The target was the DUF2604 domain-containing protein from Hyphomicrobiales.

Target sequence: MKKPDKTSPEATAHATGSKNKVTLTIVVNGEPVSVEANLNAPLNTVITKALAESGNVGQPPENWELKDEAGNVLDASKKIGDLGLASGVKLFLSLKAGAAG

Starting nanobody, numbered sequentially along the chain: QVQLVETGGGLVQAGGSLRLSCAASGRNSSNLIMAWFRQAPGTEREFVALINNDGETLYADSVKGRFVISRDNDKNMAYLQMNSLKSEDTAIYYCGAIRGTGIIGLERKEFYHYWGQGTQVTVSS

Every structure and binding effect described here was computed, and none was measured.

The first trial was R99L, in the binder's CDR3. Arg99 lay against the target's Glu31, hydrogen-bonded to the backbone of Glu53 and paired backbone to backbone with Ser34. The modelled interface improved, and this design became the incumbent. Leu99 gave up the Glu53 bond, kept the other contacts and added packing on Val33, while the binder's Arg27 gained a salt bridge to Glu31. Leucine probably suited the nonpolar valine and may have left the glutamate freer for Arg27.

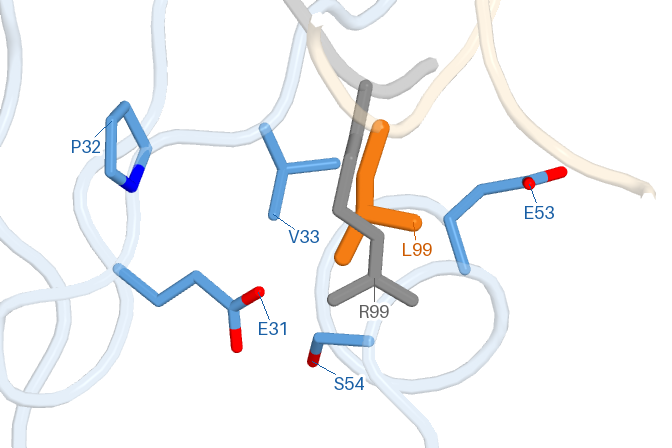
R99L near the target's Glu31, Val33 and Glu53, with the old side chain gray, the new one orange and target residues blue. Here and below, any dashes link polar atoms that lie close in one sampled model; a bond that most other predictions lack is treated as absent in the text.

Trial 2 combined R27T and I98F. Besides its salt bridge, Arg27 in CDR1 hydrogen-bonded to the target's Ser54 backbone, while Ile98 in CDR3 rested on Pro32, Val33 and Ser34. Predicted binding was far weaker, and no reliable pose emerged. The lost charge or the bulkier ring could have been responsible.

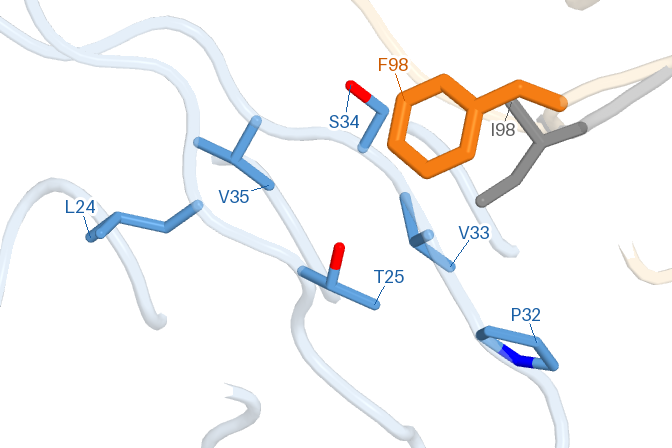
I98F laid onto the incumbent's pose, by the target's Pro32, Val33 and Ser34.

Trial 3 paired R27Y with T101F. Arg27 held the same contacts, and Thr101 in CDR3 hydrogen-bonded to the target's Ser34 through its backbone and to the backbone of Glu36. The pair was predicted to be severely damaging. With no credible complex to inspect, I could only suspect that aromatic rings were poor replacements at these polar contacts.

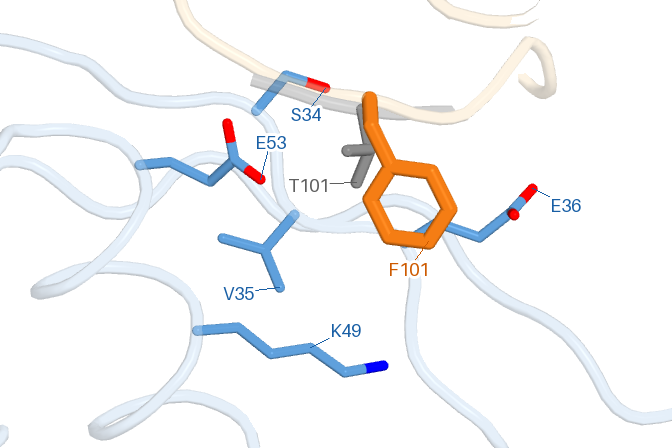
T101F placed on the incumbent's pose, near the target's Ser34, Glu36 and Glu53.

Trial 4 made a single substitution in CDR3, I104R. Ile104 leaned on the target's Lys21, and its backbone hydrogen-bonded to Thr23. The modelled interface deteriorated. Arg104 kept the backbone bond but left Lys21 to touch and hydrogen-bond to Ser18. That polar contact apparently did not repay the lost packing.

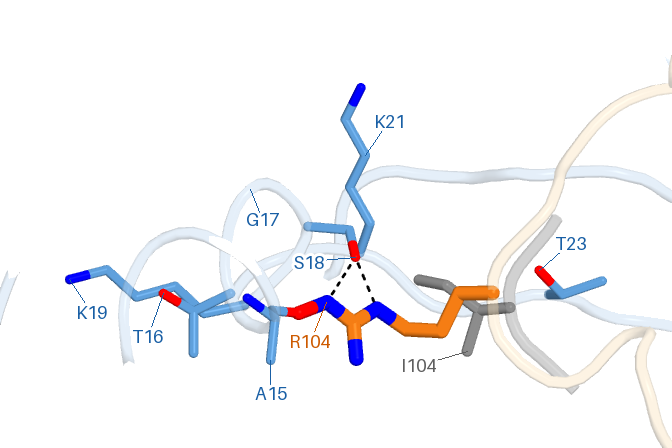
I104R near the target's Ser18, Lys21 and Thr23.

In trial 5, G100D came with T101R. The binder's Gly100 only grazed the target's Val33, Ser34 and Glu53, while Thr101 bonded to Ser34 and Glu36. These substitutions were predicted to diminish binding sharply, and the complex could not be modelled with confidence. Either larger side chain might have crowded the backbone pairing.

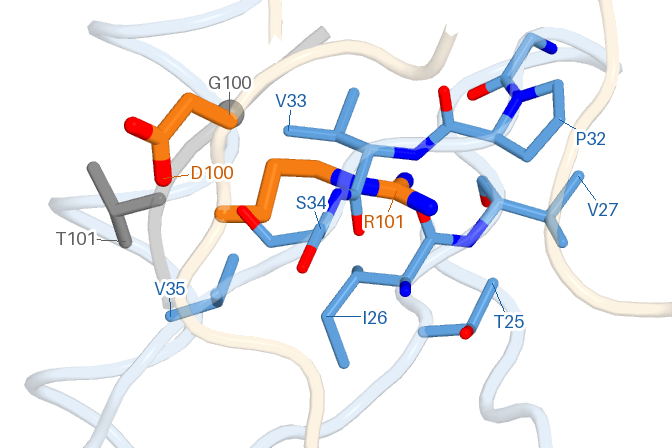
G100D and T101R overlaid on the incumbent's pose, beside the target's Glu31, Val33 and Ser34.

Trial 6 joined I104R to L106M. Ile104 still contacted the target's Lys21 and Thr23, and Leu106, also in CDR3, sat against Thr23. Predicted binding was stronger, and both substitutions entered the incumbent. This time Arg104 kept the Lys21 and Thr23 contacts and formed a salt bridge with Glu36, while Met106 settled on Ser34.

The neighbours rearranged too. The binder's Asn31 now bonded to the target's Glu53 backbone, Leu99 reached Ser54, and Thr101 traded some of its bonding at Ser34 and Glu36 for a hydrogen bond to Glu53. The Arg27 salt bridge disappeared. Since I104R alone had been unfavourable, methionine made the difference in this background, perhaps because its flexible chain let the loop sit differently.

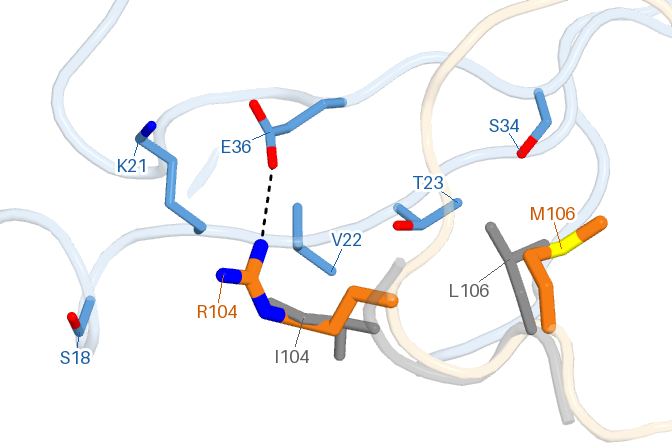
I104R and L106M among the target's Lys21, Thr23, Ser34 and Glu36.

Trial 7 brought together G100V and F111L. Gly100 lightly brushed the target's Val33, Ser34 and Glu53, and Phe111 in CDR3 lay on Gly88. The modelled interface deteriorated badly, leaving no dependable pose. Branched valine may not have fitted the glycine's space, although losing the aromatic ring could also have mattered.

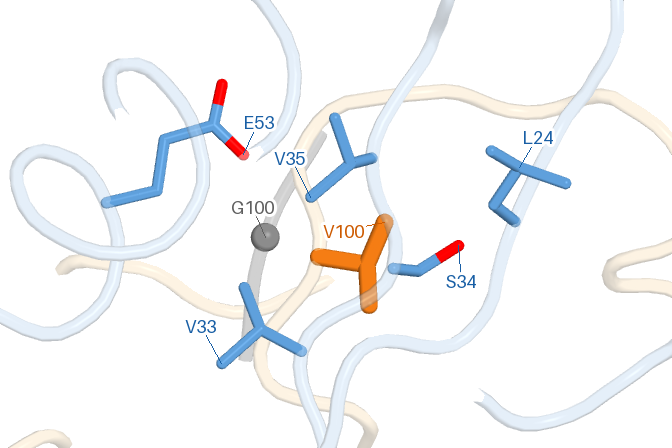
G100V set on the incumbent's pose, near the target's Val33, Ser34 and Glu53.

Trial 8 introduced two acids, G100D and R104E. Gly100 made only its glancing contacts, whereas Arg104 touched the target's Lys21, bonded to Thr23 and was salt-bridged to Glu36. Predicted binding was much weaker, with no convincing placement of the nanobody. Repulsion was plausible, since the new carboxylates would have been near the target's Glu53 and Glu36.

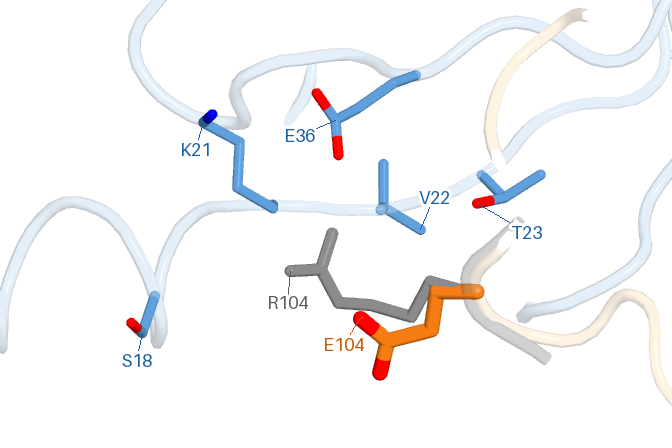
R104E superimposed on the incumbent's pose, by the target's Lys21, Thr23 and Glu36.

Trial 9 combined the reversion L99R with G102T. Leu99 covered the target's Glu31, Val33 and Ser54, and both it and Gly102 in CDR3 hydrogen-bonded to Ser34 through their backbones. The combination was predicted to be damaging. Arg99 made a salt bridge to Glu31 but no longer touched Ser54. Thr102 rested on Glu36 without the glycine's Ser34 bonds, and the binder's Thr101 lost its backbone pairing with Ser34 as well. New contacts, including the salt bridge, seemed not to make up for that disruption, though neither substitution was isolated here.

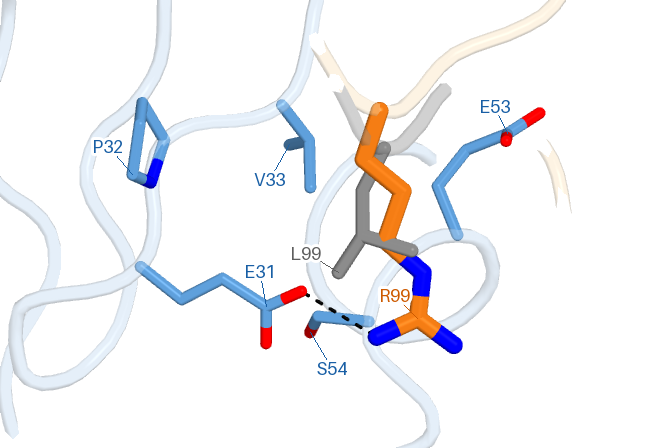
L99R near the target's Glu31, Val33 and Ser54.

Trial 10 was I103T, at a CDR3 residue that scarcely reached the target's Thr23. The substitution was predicted to diminish binding. Thr103 had no persistent contact with the target, but so small a change in contacts did not explain the result.

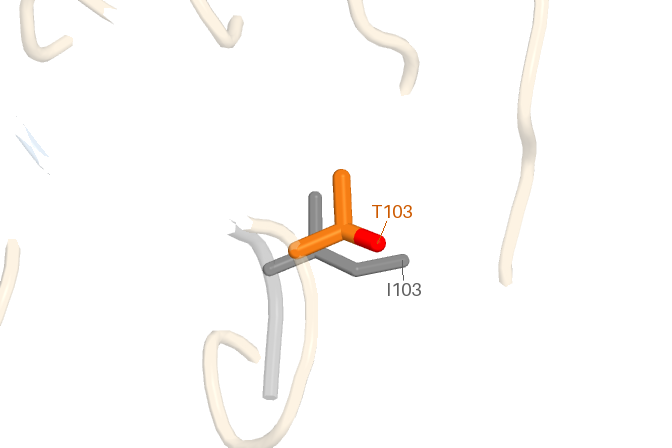
I103T, with no target residue close enough to be drawn.

Trial 11 paired I98L with R104Y. Ile98 was seated on the target's Pro32 and Ser34, and Arg104 engaged Lys21, Thr23 and Glu36. The modelled interface deteriorated drastically, and no trustworthy pose remained. Tyrosine could not have kept the salt bridge, and leucine branches differently from isoleucine, so either might have contributed.

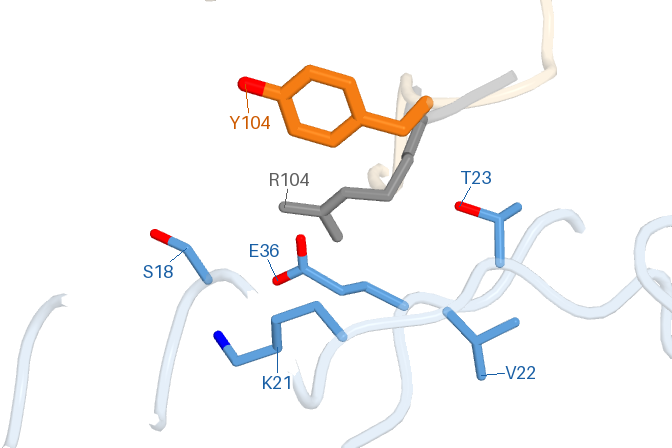
R104Y laid onto the incumbent's pose, near the target's Lys21, Thr23 and Glu36.

In trial 12, I98H accompanied G102N. Ile98 lay against the target's Pro32 and Ser34, and the Gly102 backbone bonded to Ser34. The pair was predicted to be highly damaging, and the binding arrangement became uncertain. Histidine would have made a greasy contact more polar, while asparagine may have hindered the backbone's close approach.

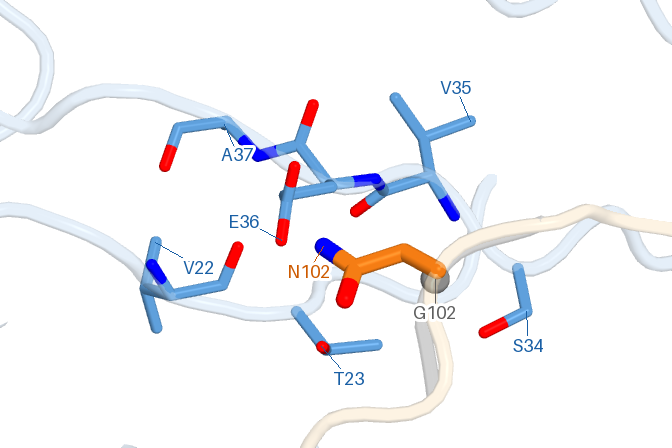
G102N placed on the incumbent's pose, beside the target's Ser34, Val35 and Glu36.

Trial 13 made N31E and F111M. The binder's Asn31, in CDR1, hydrogen-bonded to the target's Glu53 backbone, and Phe111 touched Gly88. Predicted binding was far weaker, without a well-defined complex. An acid beside Glu53 was a likely liability, but the loss of the phenylalanine could not be ruled out.

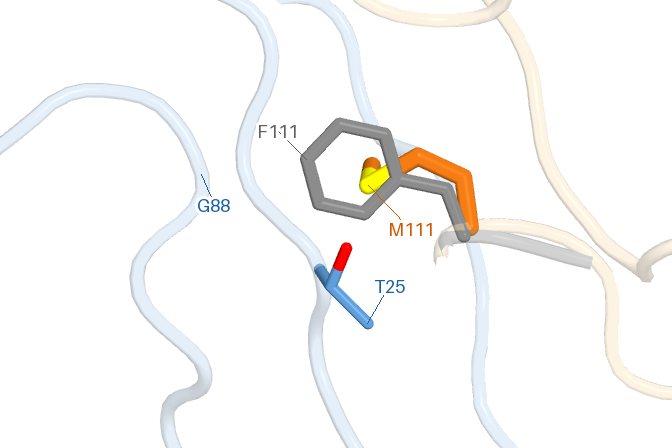
F111M overlaid on the incumbent's pose, near the target's Thr25 and Gly88.

Trial 14 was I103Q, again replacing the isoleucine that just brushed the target's Thr23. It was predicted to diminish binding greatly. The nanobody shifted and Gln103 only skimmed Glu36. The binder's Asn31 lost its bond to Glu53, and Gly102 its bonds to Ser34. With both polar replacements unfavourable, I inferred that Ile103 might help hold the loop in shape.

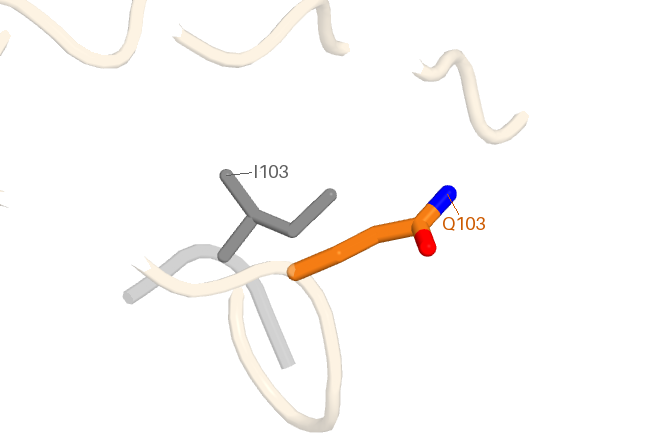
I103Q, shown without target residues because none was near enough.

Trial 15 combined N31H and R108P. Asn31 bonded to the target's Glu53 backbone, while Arg108 in CDR3 had no lasting target contact. The pair was predicted to be advantageous and was carried forward. His31 lay against Glu53 and paired with it backbone to backbone, and Pro108 stayed clear of the target. The binder's Arg27 regained its salt bridge to Glu31, and Met106 added packing on Thr23. The histidine ring may have fitted better, or proline may have stiffened CDR3, but their effects could not be separated.

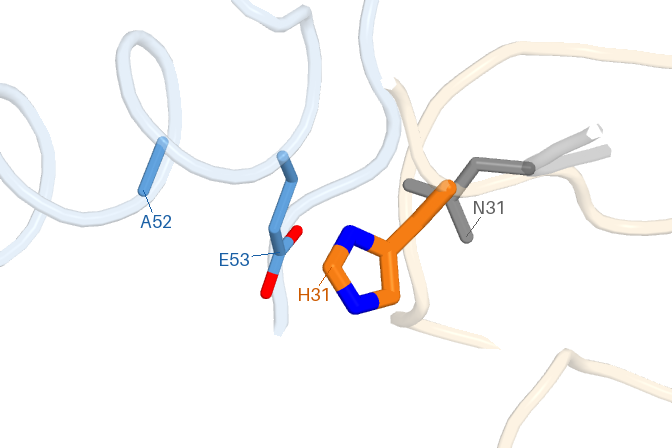
N31H next to the target's Ala52 and Glu53.

Trial 16 was S30W, in CDR1, where Ser30 nestled against the target's Ser54. The modelled interface deteriorated. Trp30 lay on Gly55 instead, and the binder's Arg27 lost its salt bridge to Glu31. The large ring probably disturbed the seating of CDR1 at the end of the target's helix.

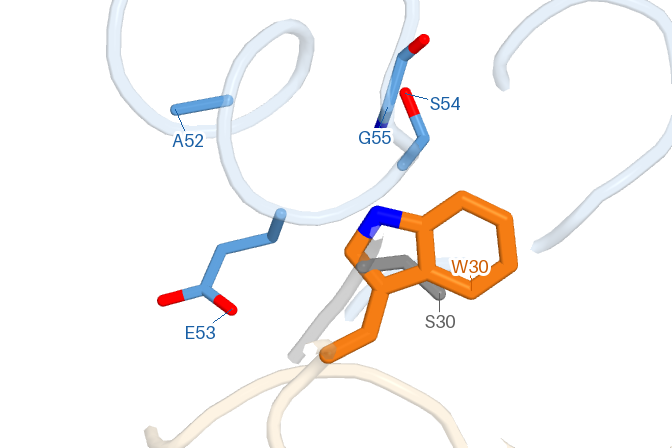
S30W by the target's Glu53, Ser54 and Gly55.

Trial 17 paired R27H with Y114N. Arg27 held the target's Glu31 and the Ser54 backbone, while Tyr114 in CDR3 both lay against Glu31 and hydrogen-bonded to it. Predicted binding was very much weaker. Neither new residue kept a stable target contact, and the nanobody moved, with Ile98 leaving Ser34 and Phe111 meeting Thr25 and Lys90. Shortening both partners of Glu31 together seemed to have removed an anchor.

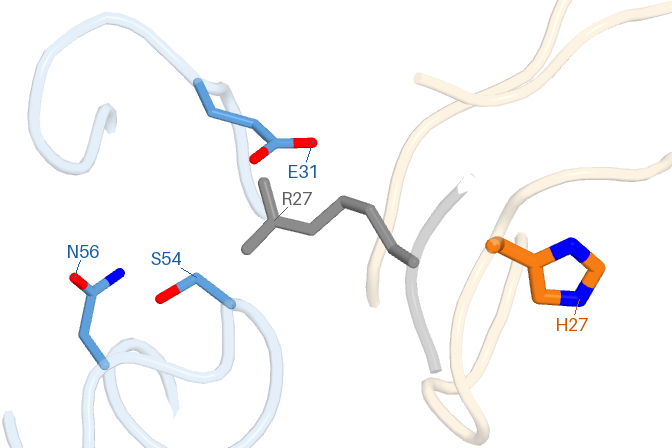
R27H near the target's Glu31, Ser54 and Asn56.

The best design overall came from trial 15 and carried N31H, R99L, I104R, L106M and R108P. Its interface was modelled with confidence, and its predicted binding was far stronger than that of the starting nanobody.

Final sequence: QVQLVETGGGLVQAGGSLRLSCAASGRNSSHLIMAWFRQAPGTEREFVALINNDGETLYADSVKGRFVISRDNDKNMAYLQMNSLKSEDTAIYYCGAILGTGIRGMEPKEFYHYWGQGTQVTVSS

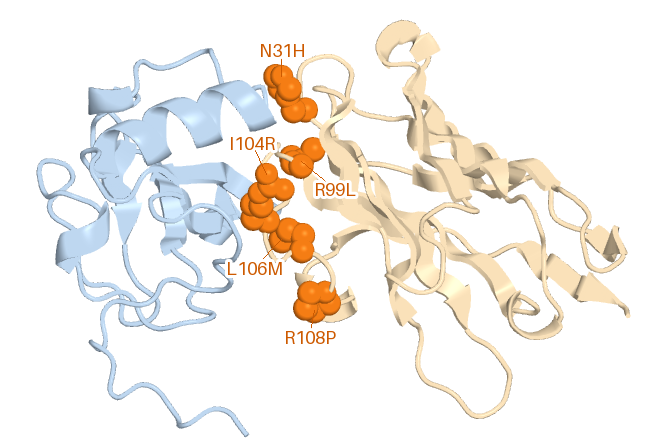
The whole final complex, with the target pale blue, the binder pale orange and side chains that differ from the start as orange spheres.

The predictions favoured a binder whose CDR3 ran along the target's strand from Glu31 to Glu36, with the backbones of Leu99, Thr101 and Gly102 bonded to Ser34. Nonpolar side chains supported that pairing, with Ile98 on Pro32 and Ser34, and Leu99 on Glu31, Val33 and Ser54. The binder's His113 also rested on Pro32. Farther along the loop, Met106 spanned the target's Thr23 and Ser34. Arginine at binder position 104 was favoured only alongside that methionine, and in the final model it retained just its backbone bond to Thr23.

Around this core, the target's Glu31 was best served by the long, positive Arg27 and the hydrogen-bonding ring of Tyr114. At the end of the target's helix, the models favoured His31 and Thr101 against Glu53, and a small residue such as Ser30 against Ser54.

The clearest things to avoid, each predicted from a single substitution, were polar residues at binder position 103 and tryptophan at 30. Paired substitutions argued more tentatively against adding acids near the target's glutamates, enlarging the binder's Gly100 or Gly102, or replacing its Arg27, Ile98, Thr101 or Phe111.